Scientist: Our target is a SnoaL-like domain-containing protein from Mycobacteriaceae, possibly just one domain of it, and our binder is a nanobody.

Target sequence: MSSVADTVRRYVQLLGSGSADELTALFTHDATVEDPVGSGVRRGHDAIRELYRRIEKQDRAVELLSLHVNGAEAAFLARLTVITDGARISIDGIDVMAFDEHARITSMRAFWSPPG

Starting nanobody: QVQLVESGGGVVQTGDSLMLSCTVSGHNISDHSMGWFRQTPRKQREFVAAIWSLFDAKIYGNSVKGRFTVSRDNAKNMVYLRMNSLKPEDTAVYFCAVRESKGRNLDNPDKYDYWGQGTQVTVSS

Folding the sequences together gives this model.
């Protein structure tokens, strides 16, 4: 059985190189994502998949910088680098996740500053 | 031939809500960052709100955060600005804009490539 830490590492791996479908499959069907916090809540697989479809199109890399797990919750710092239009865009985000008993993500709140 | 046409402006009273629409032709809005700006006679163009194409993340100017909501309908190729709890200082010509680049500085009007003609919003006391 996968641990919470294993799911976080899988999420980071898929964020860097996976498809929207693979990322969405890590979430429970009623899961919520707020990414970034303040941008509105996405509920359920259809809304969550829409977010990751934007990421899967990009030439990108992701690095897990730190991870902390307490029970069925985790907080981690990840660096997403996207190369677009010949420019490199880096976002360091702190993600807070909750999990069910099968280590599937039930909620995610991401903290980072959009550019501007 | 990118064209942006704002609509929904008008005269309202303090505390009212209003929704502006921006119809975009010549570009697919789902792939581009979109912004709303406003202009008063005595000030430079002020950033109101934006949607960053990369994450579909929504960004708001400090004076409107908590009161305004930006959104889009990709099927209709339209962008919206819902304005709640309007104040007289929200009186301005409101412009929507689209940019080609996916980069930073979504609050900088110089980064936007195409602009609408604007729609007037007047909030009376």
């Amino acid at each position: 059985m996968s641990s919470v830490a294993d799911t976080v590492r899988r999420y980071v791996q898929l964020l860097g190189s996976g498809s929207a479908d693979e990322l969405t499959a890590l979430f429970t069907h009623d899961a919520t994502v707020e990414d970034p916090v303040g941008s509105g809540v996405r509920r359920g697989h259809d809304a969550i998949r829409e977010l990751y479809r934007r990421i899967e199109k990009q030439d990108r890399a992701v690095e897990l910088l730190s991870l902390h797990v307490n029970g069925a919750e985790a907080a981690f710092l990840a660096r997403l680098t996207v190369i677009t239009d010949g420019a490199r865009i880096s976002i360091d985000g702190i993600d807070v996740m909750a999990f069910d008993e099968h280590a599937r993500i039930t909620s995610m709140r991401a903290f980072w500053s959009p550019p501007g | 031939q990118v064209q942006l046409v704002e609509s929904g402006g008008g005269v309202v009273q303090t505390g009212d809500s209003l929704m502006l629409s921006c119809t975009v032709s010549g570009h697919n809005i789902s792939d581009h960052s979109m912004g709303w700006f406003r202009q008063t006679p005595r000030k430079q163009r002020e950033f109101v709100a934006a949607i960053w194409s990369l994450f579909d993340a929504k960004i708001y100017g400090n004076s409107v955060k908590g009161r305004f909501t930006v959104s889009r309908d990709n099927a209709k190729n339209m962008v919206y600005l819902r304005m709640n709890s309007l104040k007289p200082e929200d009186t301005a010509v409101y412009f929507c804009a689209v940019r080609e680049s996916k980069g930073r500085n979504l609050d900088n009007p110089d980064k936007y490539d195409y602009w609408g003609q604007g729609t007037q919003v007047t909030v009376s006391s």

Where is the site?

Colleague: Everything we say about structures and binding comes from computed predictions, not measurements. Numbering runs sequentially along each chain, without an antibody scheme. The target's site combines hydrophobic residues, including L51, I55, L80, I91 and W112, with charged ones such as D35, R42, R54 and D85, and a tail ending in P114, P115 and G116. The nanobody meets it mainly through CDR2.

Scientist: What happens to binding with K to Y at position 58, in CDR2?

Colleague: It probably stays level. Lysine only grazes target S39, whereas tyrosine rests against it, and binder F55 gains contact with target V82. That brings no evident benefit, so the starting design remains the incumbent, our best so far.

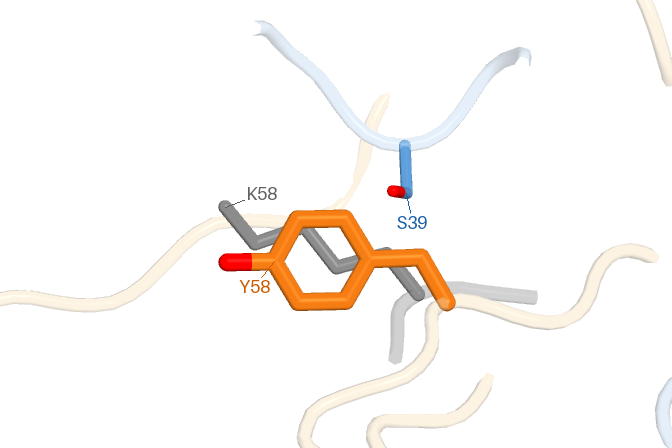
K to Y at position 58 beside target S39, with the old side chain gray, the new one orange and target residues blue. Here and below, any dashes link polar atoms that lie close in one sampled model; the text counts only contacts that most of the models share.

Scientist: Does F to Y at position 55, also in CDR2, hold the target more firmly?

Colleague: Yes, more firmly, by prediction. Both rings sit against target I55, L80 and W112, but tyrosine trades I91 for D35 and L51. Its hydroxyl plausibly suits a hydrophobic pocket with a polar edge. Although binder R104 loses contact with target P115, this design becomes the incumbent.

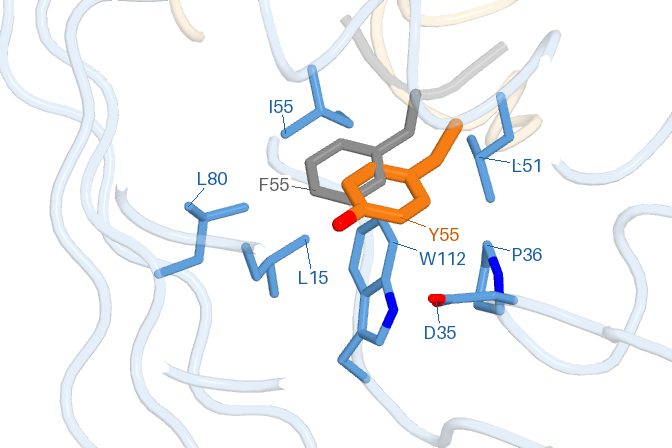
F to Y at position 55 among target D35, L51, I55, L80 and W112.

Scientist: Do Y to F at position 55 and K to P at position 58 together make a better or worse binder?

Colleague: Neither; predicted binding stays comparable. Phenylalanine resumes its earlier contacts, and proline lies against target S39. Binder S30 and R104 gain contacts with target R54 and P115, while binder A57 loses target P114. Gains may offset the missing hydroxyl, but the changes aren't separated here. Neither is kept.

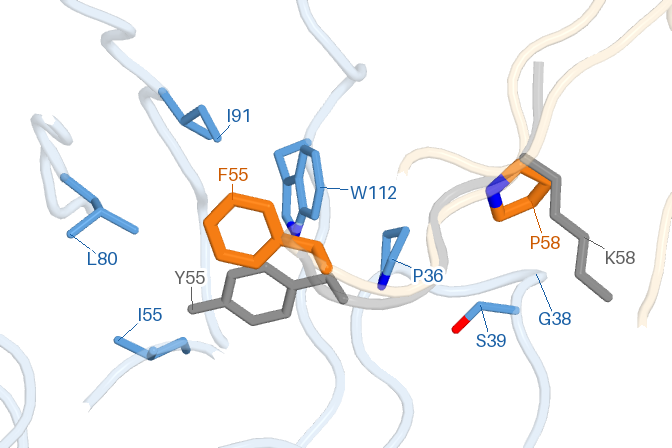
Y to F at position 55 and K to P at position 58, with target S39, I55, L80, I91 and W112.

Scientist: How does binding respond to N to G at position 105, in CDR3?

Colleague: It probably improves. Either residue merely brushes target G116, and binder L54 loses contact with target V82, so the contacts don't explain it. Glycine may let the loop bend more comfortably. The new incumbent carries Y55 and G105.

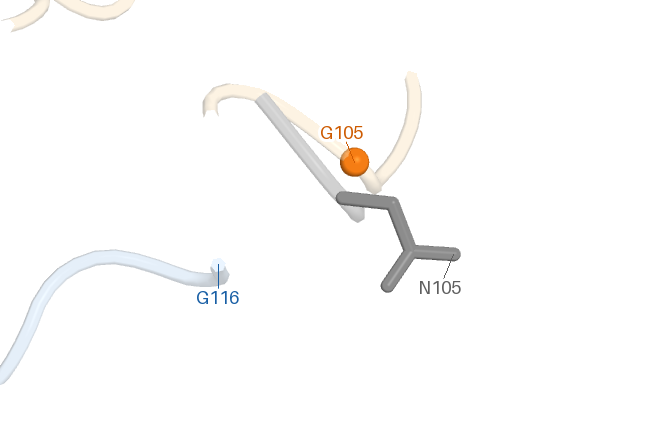
N to G at position 105 near target G116.

Scientist: On this incumbent, does K to Y at position 58 bind the target more firmly?

Colleague: No, less firmly, the predictions say. Here lysine hydrogen-bonds to the backbone of target G38 as well as lying against S39. Tyrosine retains only the S39 contact, so losing that bond is the likely cost. Lysine stays.

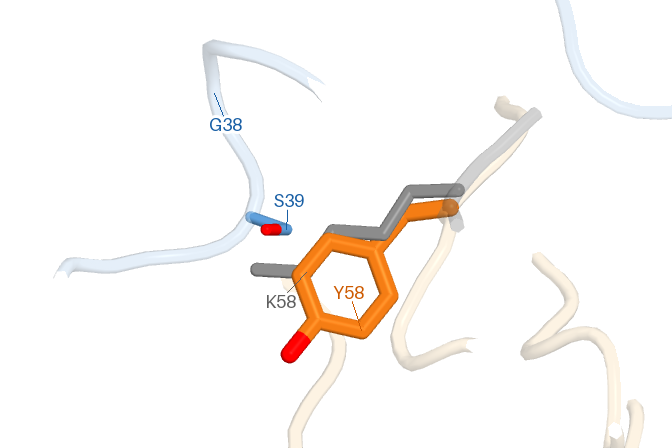
K to Y at position 58 with target G38 and S39.

Scientist: Is the binder better or worse with K to Y at position 102, in CDR3?

Colleague: Worse, as modelled. K102 makes a backbone hydrogen bond with target D85. Tyrosine leans on target T84 without that bond, and binder K58 loses its packing against target S39. The ring may shift the loop unfavorably, and we keep K102.

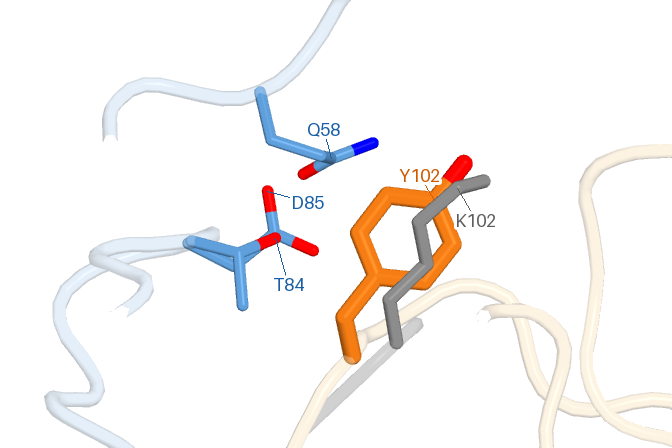
K to Y at position 102 with target Q58, T84 and D85.

Scientist: What does L to W at position 106, further along CDR3, do to binding?

Colleague: Binding probably deteriorates. Leucine only skims target P115 and G116, while tryptophan settles against P115. Aromatic rings often pair well with proline, so the contacts leave this unexplained. L106 stays.

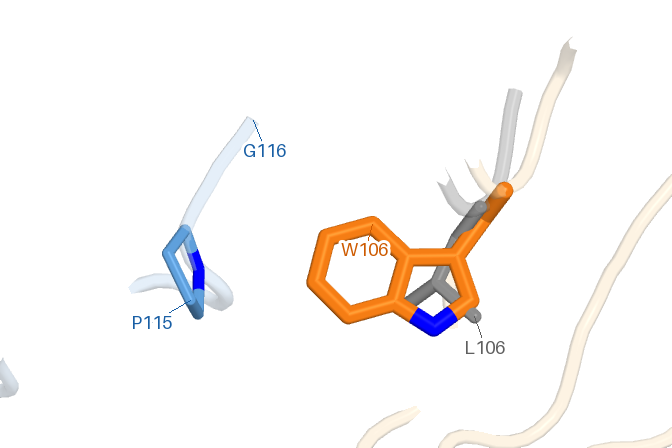
L to W at position 106 beside target P115 and G116.

Scientist: Is the target held more firmly with Y to L at position 55?

Colleague: No, the expected hold is weaker. Leucine keeps target I55 and W112 but gives up D35, L51 and L80. Binder S30, L54 and D56 gain contacts, apparently too little to make up for an underfilled pocket. We keep tyrosine.

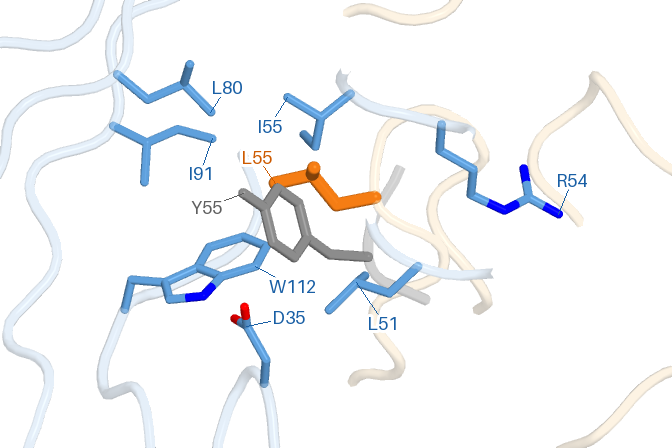
Y to L at position 55 among target D35, L51, I55, L80 and W112.

Scientist: Does K to G at position 102 give a better or worse binder?

Colleague: A worse one, by prediction. Glycine hardly reaches target T84, D85 and I89. As with tyrosine, the backbone bond to D85 disappears, along with binder K58's packing against target S39. Lysine may help position this backbone, and it stays.

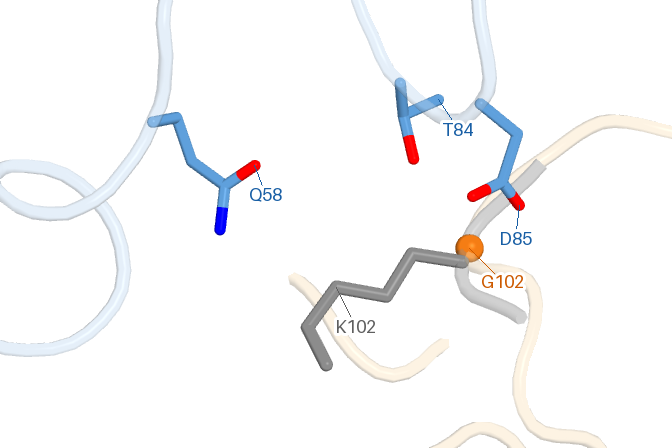
K to G at position 102 with target Q58, T84 and D85.

Scientist: What happens with R to G at position 104, in the same loop?

Colleague: Binding probably weakens. Arginine hydrogen-bonds to the backbone of target R88 and lies along I89. Glycine has no side chain for either job, and a new hydrogen bond from binder S101 to target D85 seems not to compensate. R104 remains.

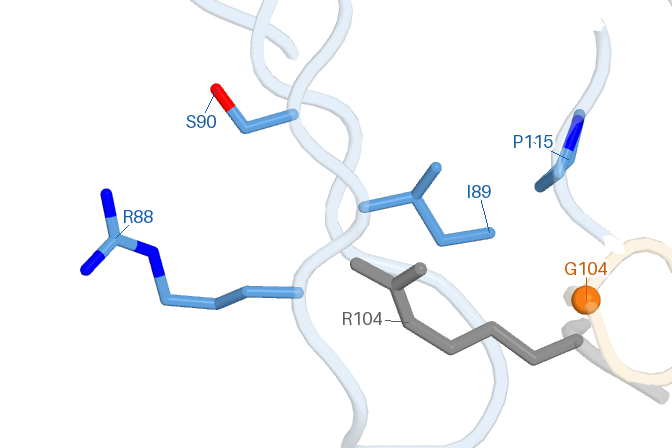
R to G at position 104 near target R88, I89 and P115.

Scientist: Do S to D at position 30, in CDR1, and I to L at position 59, in CDR2, tighten the hold?

Colleague: Yes, the computed hold is firmer. Position 30 still only grazes target R54, and position 59 still rests on target P114, while binder L54 regains target V82. Charge attraction to R54 or a subtly better fit could contribute, but neither change can take the credit alone. Both join the incumbent.

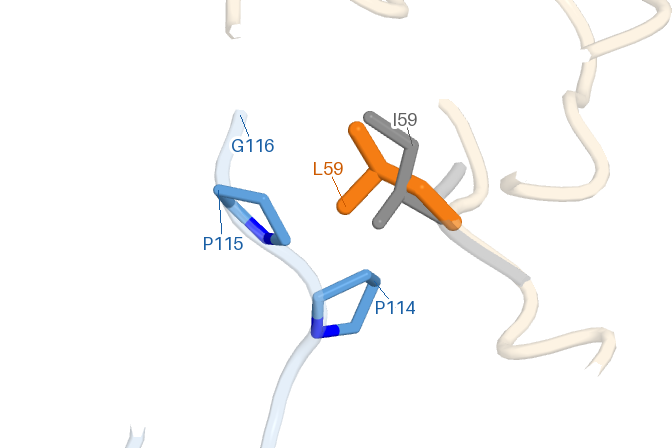
I to L at position 59 beside target P114, P115 and G116.

Scientist: Is D to S at position 107, in CDR3, better or worse?

Colleague: Neither; it is predicted to be comparable. Both side chains scarcely meet target G116. Binder L106 gains a backbone-to-backbone hydrogen bond with that residue, without evident benefit, so the incumbent keeps D107.

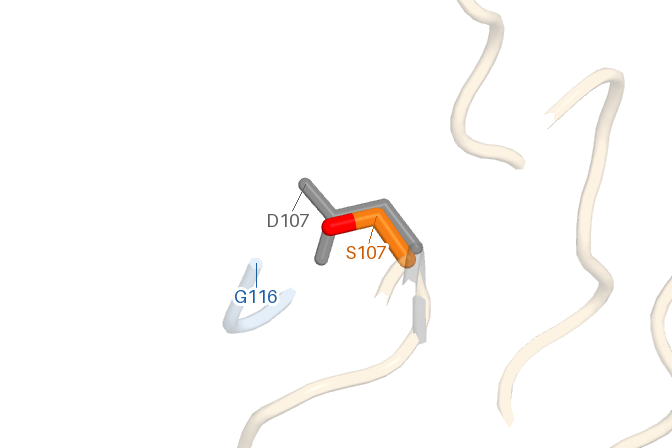
D to S at position 107 near target G116.

Scientist: With D30 and L59 in place, what does K to Y at position 58 do?

Colleague: Binding probably improves. Lysine now lies against target S39 with no G38 bond to lose. Tyrosine keeps that contact and adds a backbone hydrogen bond to S39. Binder D30 gains a salt bridge and backbone hydrogen bond with target R54, though it approaches the like-charged E50. Binder D31 loses its salt bridge to target K57, and binder A57 leaves target P114. Y58 is kept. This same change has been neutral, harmful and helpful, which suggests its value depends on the surrounding interface.

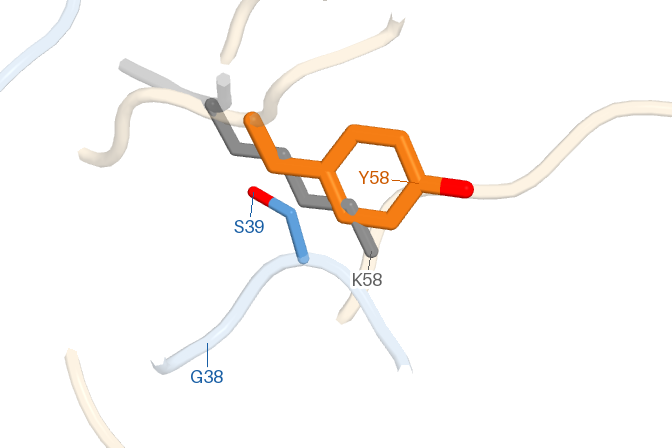
K to Y at position 58 beside target G38 and S39.

Scientist: Does G to F at position 103, in CDR3, bind the target more firmly?

Colleague: No, less firmly, as modelled. Glycine's backbone hydrogen bond with target D85 gives way to ring contacts with target A87 and I89. Binder Y55 gains a hydrogen bond to target D35, and binder A57 regains target P114, yet the D85 bond appears to matter more. Glycine stays.

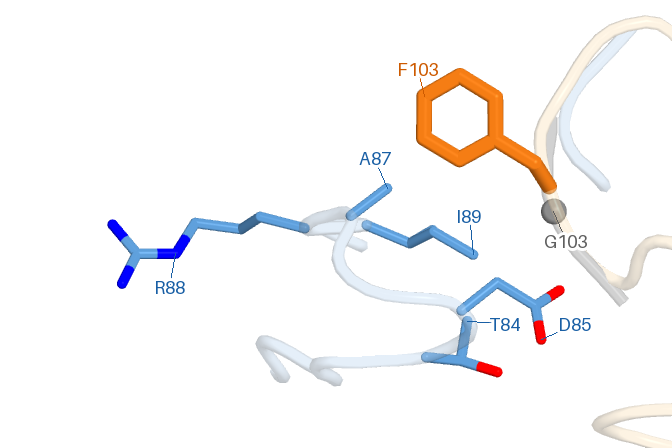
G to F at position 103 with target D85, A87 and I89.

Scientist: Would Y to F at position 58 be better or worse?

Colleague: Neither; expected binding is comparable. Phenylalanine preserves both the packing and the backbone hydrogen bond with target S39, so the hydroxyl looks dispensable here. The incumbent retains Y58.

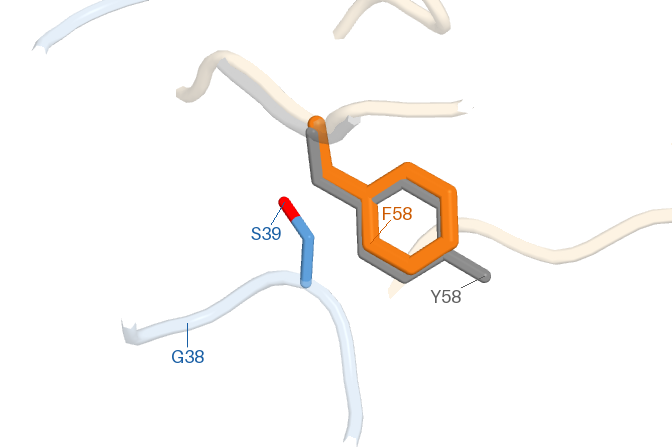
Y to F at position 58 beside target G38 and S39.

Scientist: What becomes of binding with L to W at position 59?

Colleague: It probably deteriorates sharply. Leucine rests on target P114, while tryptophan spreads across P36, W112, S113 and P114. Binder W52 and L106 both lose P114, although W52 picks up target I89 and binder Y55 bonds to target D35. The large ring may crowd its neighbors off the target's tail. We keep leucine.

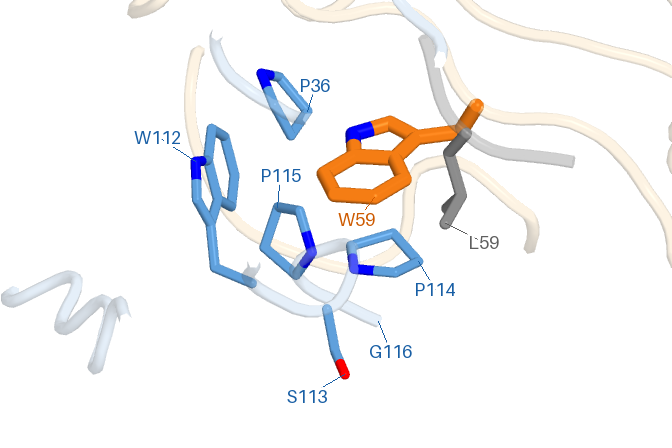
L to W at position 59 among target P36, W112, S113 and P114.

Scientist: Do D to N at position 30 and Y to G at position 55 give a firmer hold?

Colleague: No, the predicted hold is far weaker. In the incumbent, D30 pairs with target R54 and Y55 fills the pocket. With both changed, the nanobody cannot be placed reliably, so there are no new contacts to interpret. An emptied pocket would fit the leucine result, but the lost charge may contribute too. Neither change is kept.

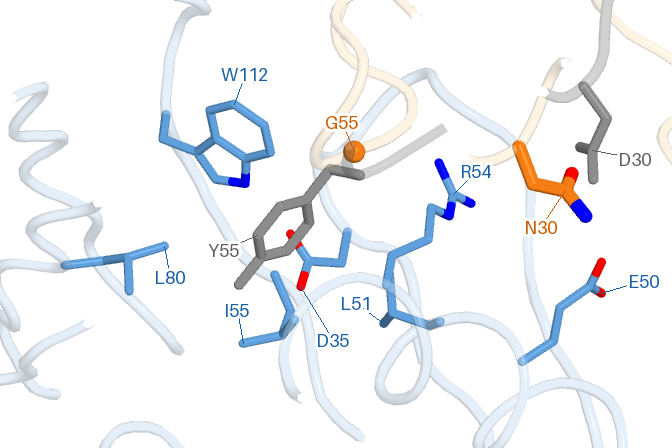
D to N at position 30 and Y to G at position 55, with target D35, E50, R54, I55 and W112.

Scientist: Which design comes out best overall?

Colleague: The one with S to D at position 30, F to Y at position 55, K to Y at position 58, I to L at position 59 and N to G at position 105. It is predicted to bind far better than the start, with moderate confidence in its interface.

Its sequence: QVQLVESGGGVVQTGDSLMLSCTVSGHNIDDHSMGWFRQTPRKQREFVAAIWSLYDAYLYGNSVKGRFTVSRDNAKNMVYLRMNSLKPEDTAVYFCAVRESKGRGLDNPDKYDYWGQGTQVTVSS

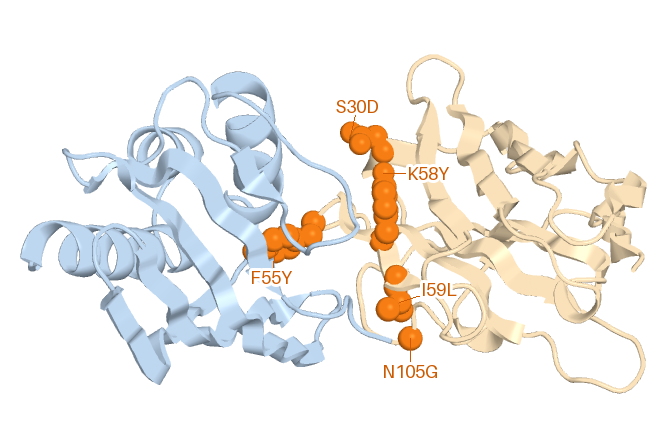
The whole final complex, with the target pale blue, the binder pale orange and side chains that differ from the start as orange spheres.

Scientist: So what does this target want from a binder?

Colleague: The predictions favor a CDR2 built around tyrosine at 55, in the pocket of target D35, L51, I55, L80 and W112. Binder W52, L54 and A57 add hydrophobic contacts and D56 pairs with target R42, though none was varied. Aspartate at 30, facing target R54, and leucine at 59, on target P114, are favored as a pair. In that setting, either tyrosine or phenylalanine suits 58.

In CDR3, they favor K102 and G103 for backbone bonds to target D85, the long R104 against target I89, and glycine at 105. They disfavor shrinking the side chains at 55, 102 or 104, and putting bulky aromatics at 59, 102, 103 or 106, where added contact comes with weaker predicted binding.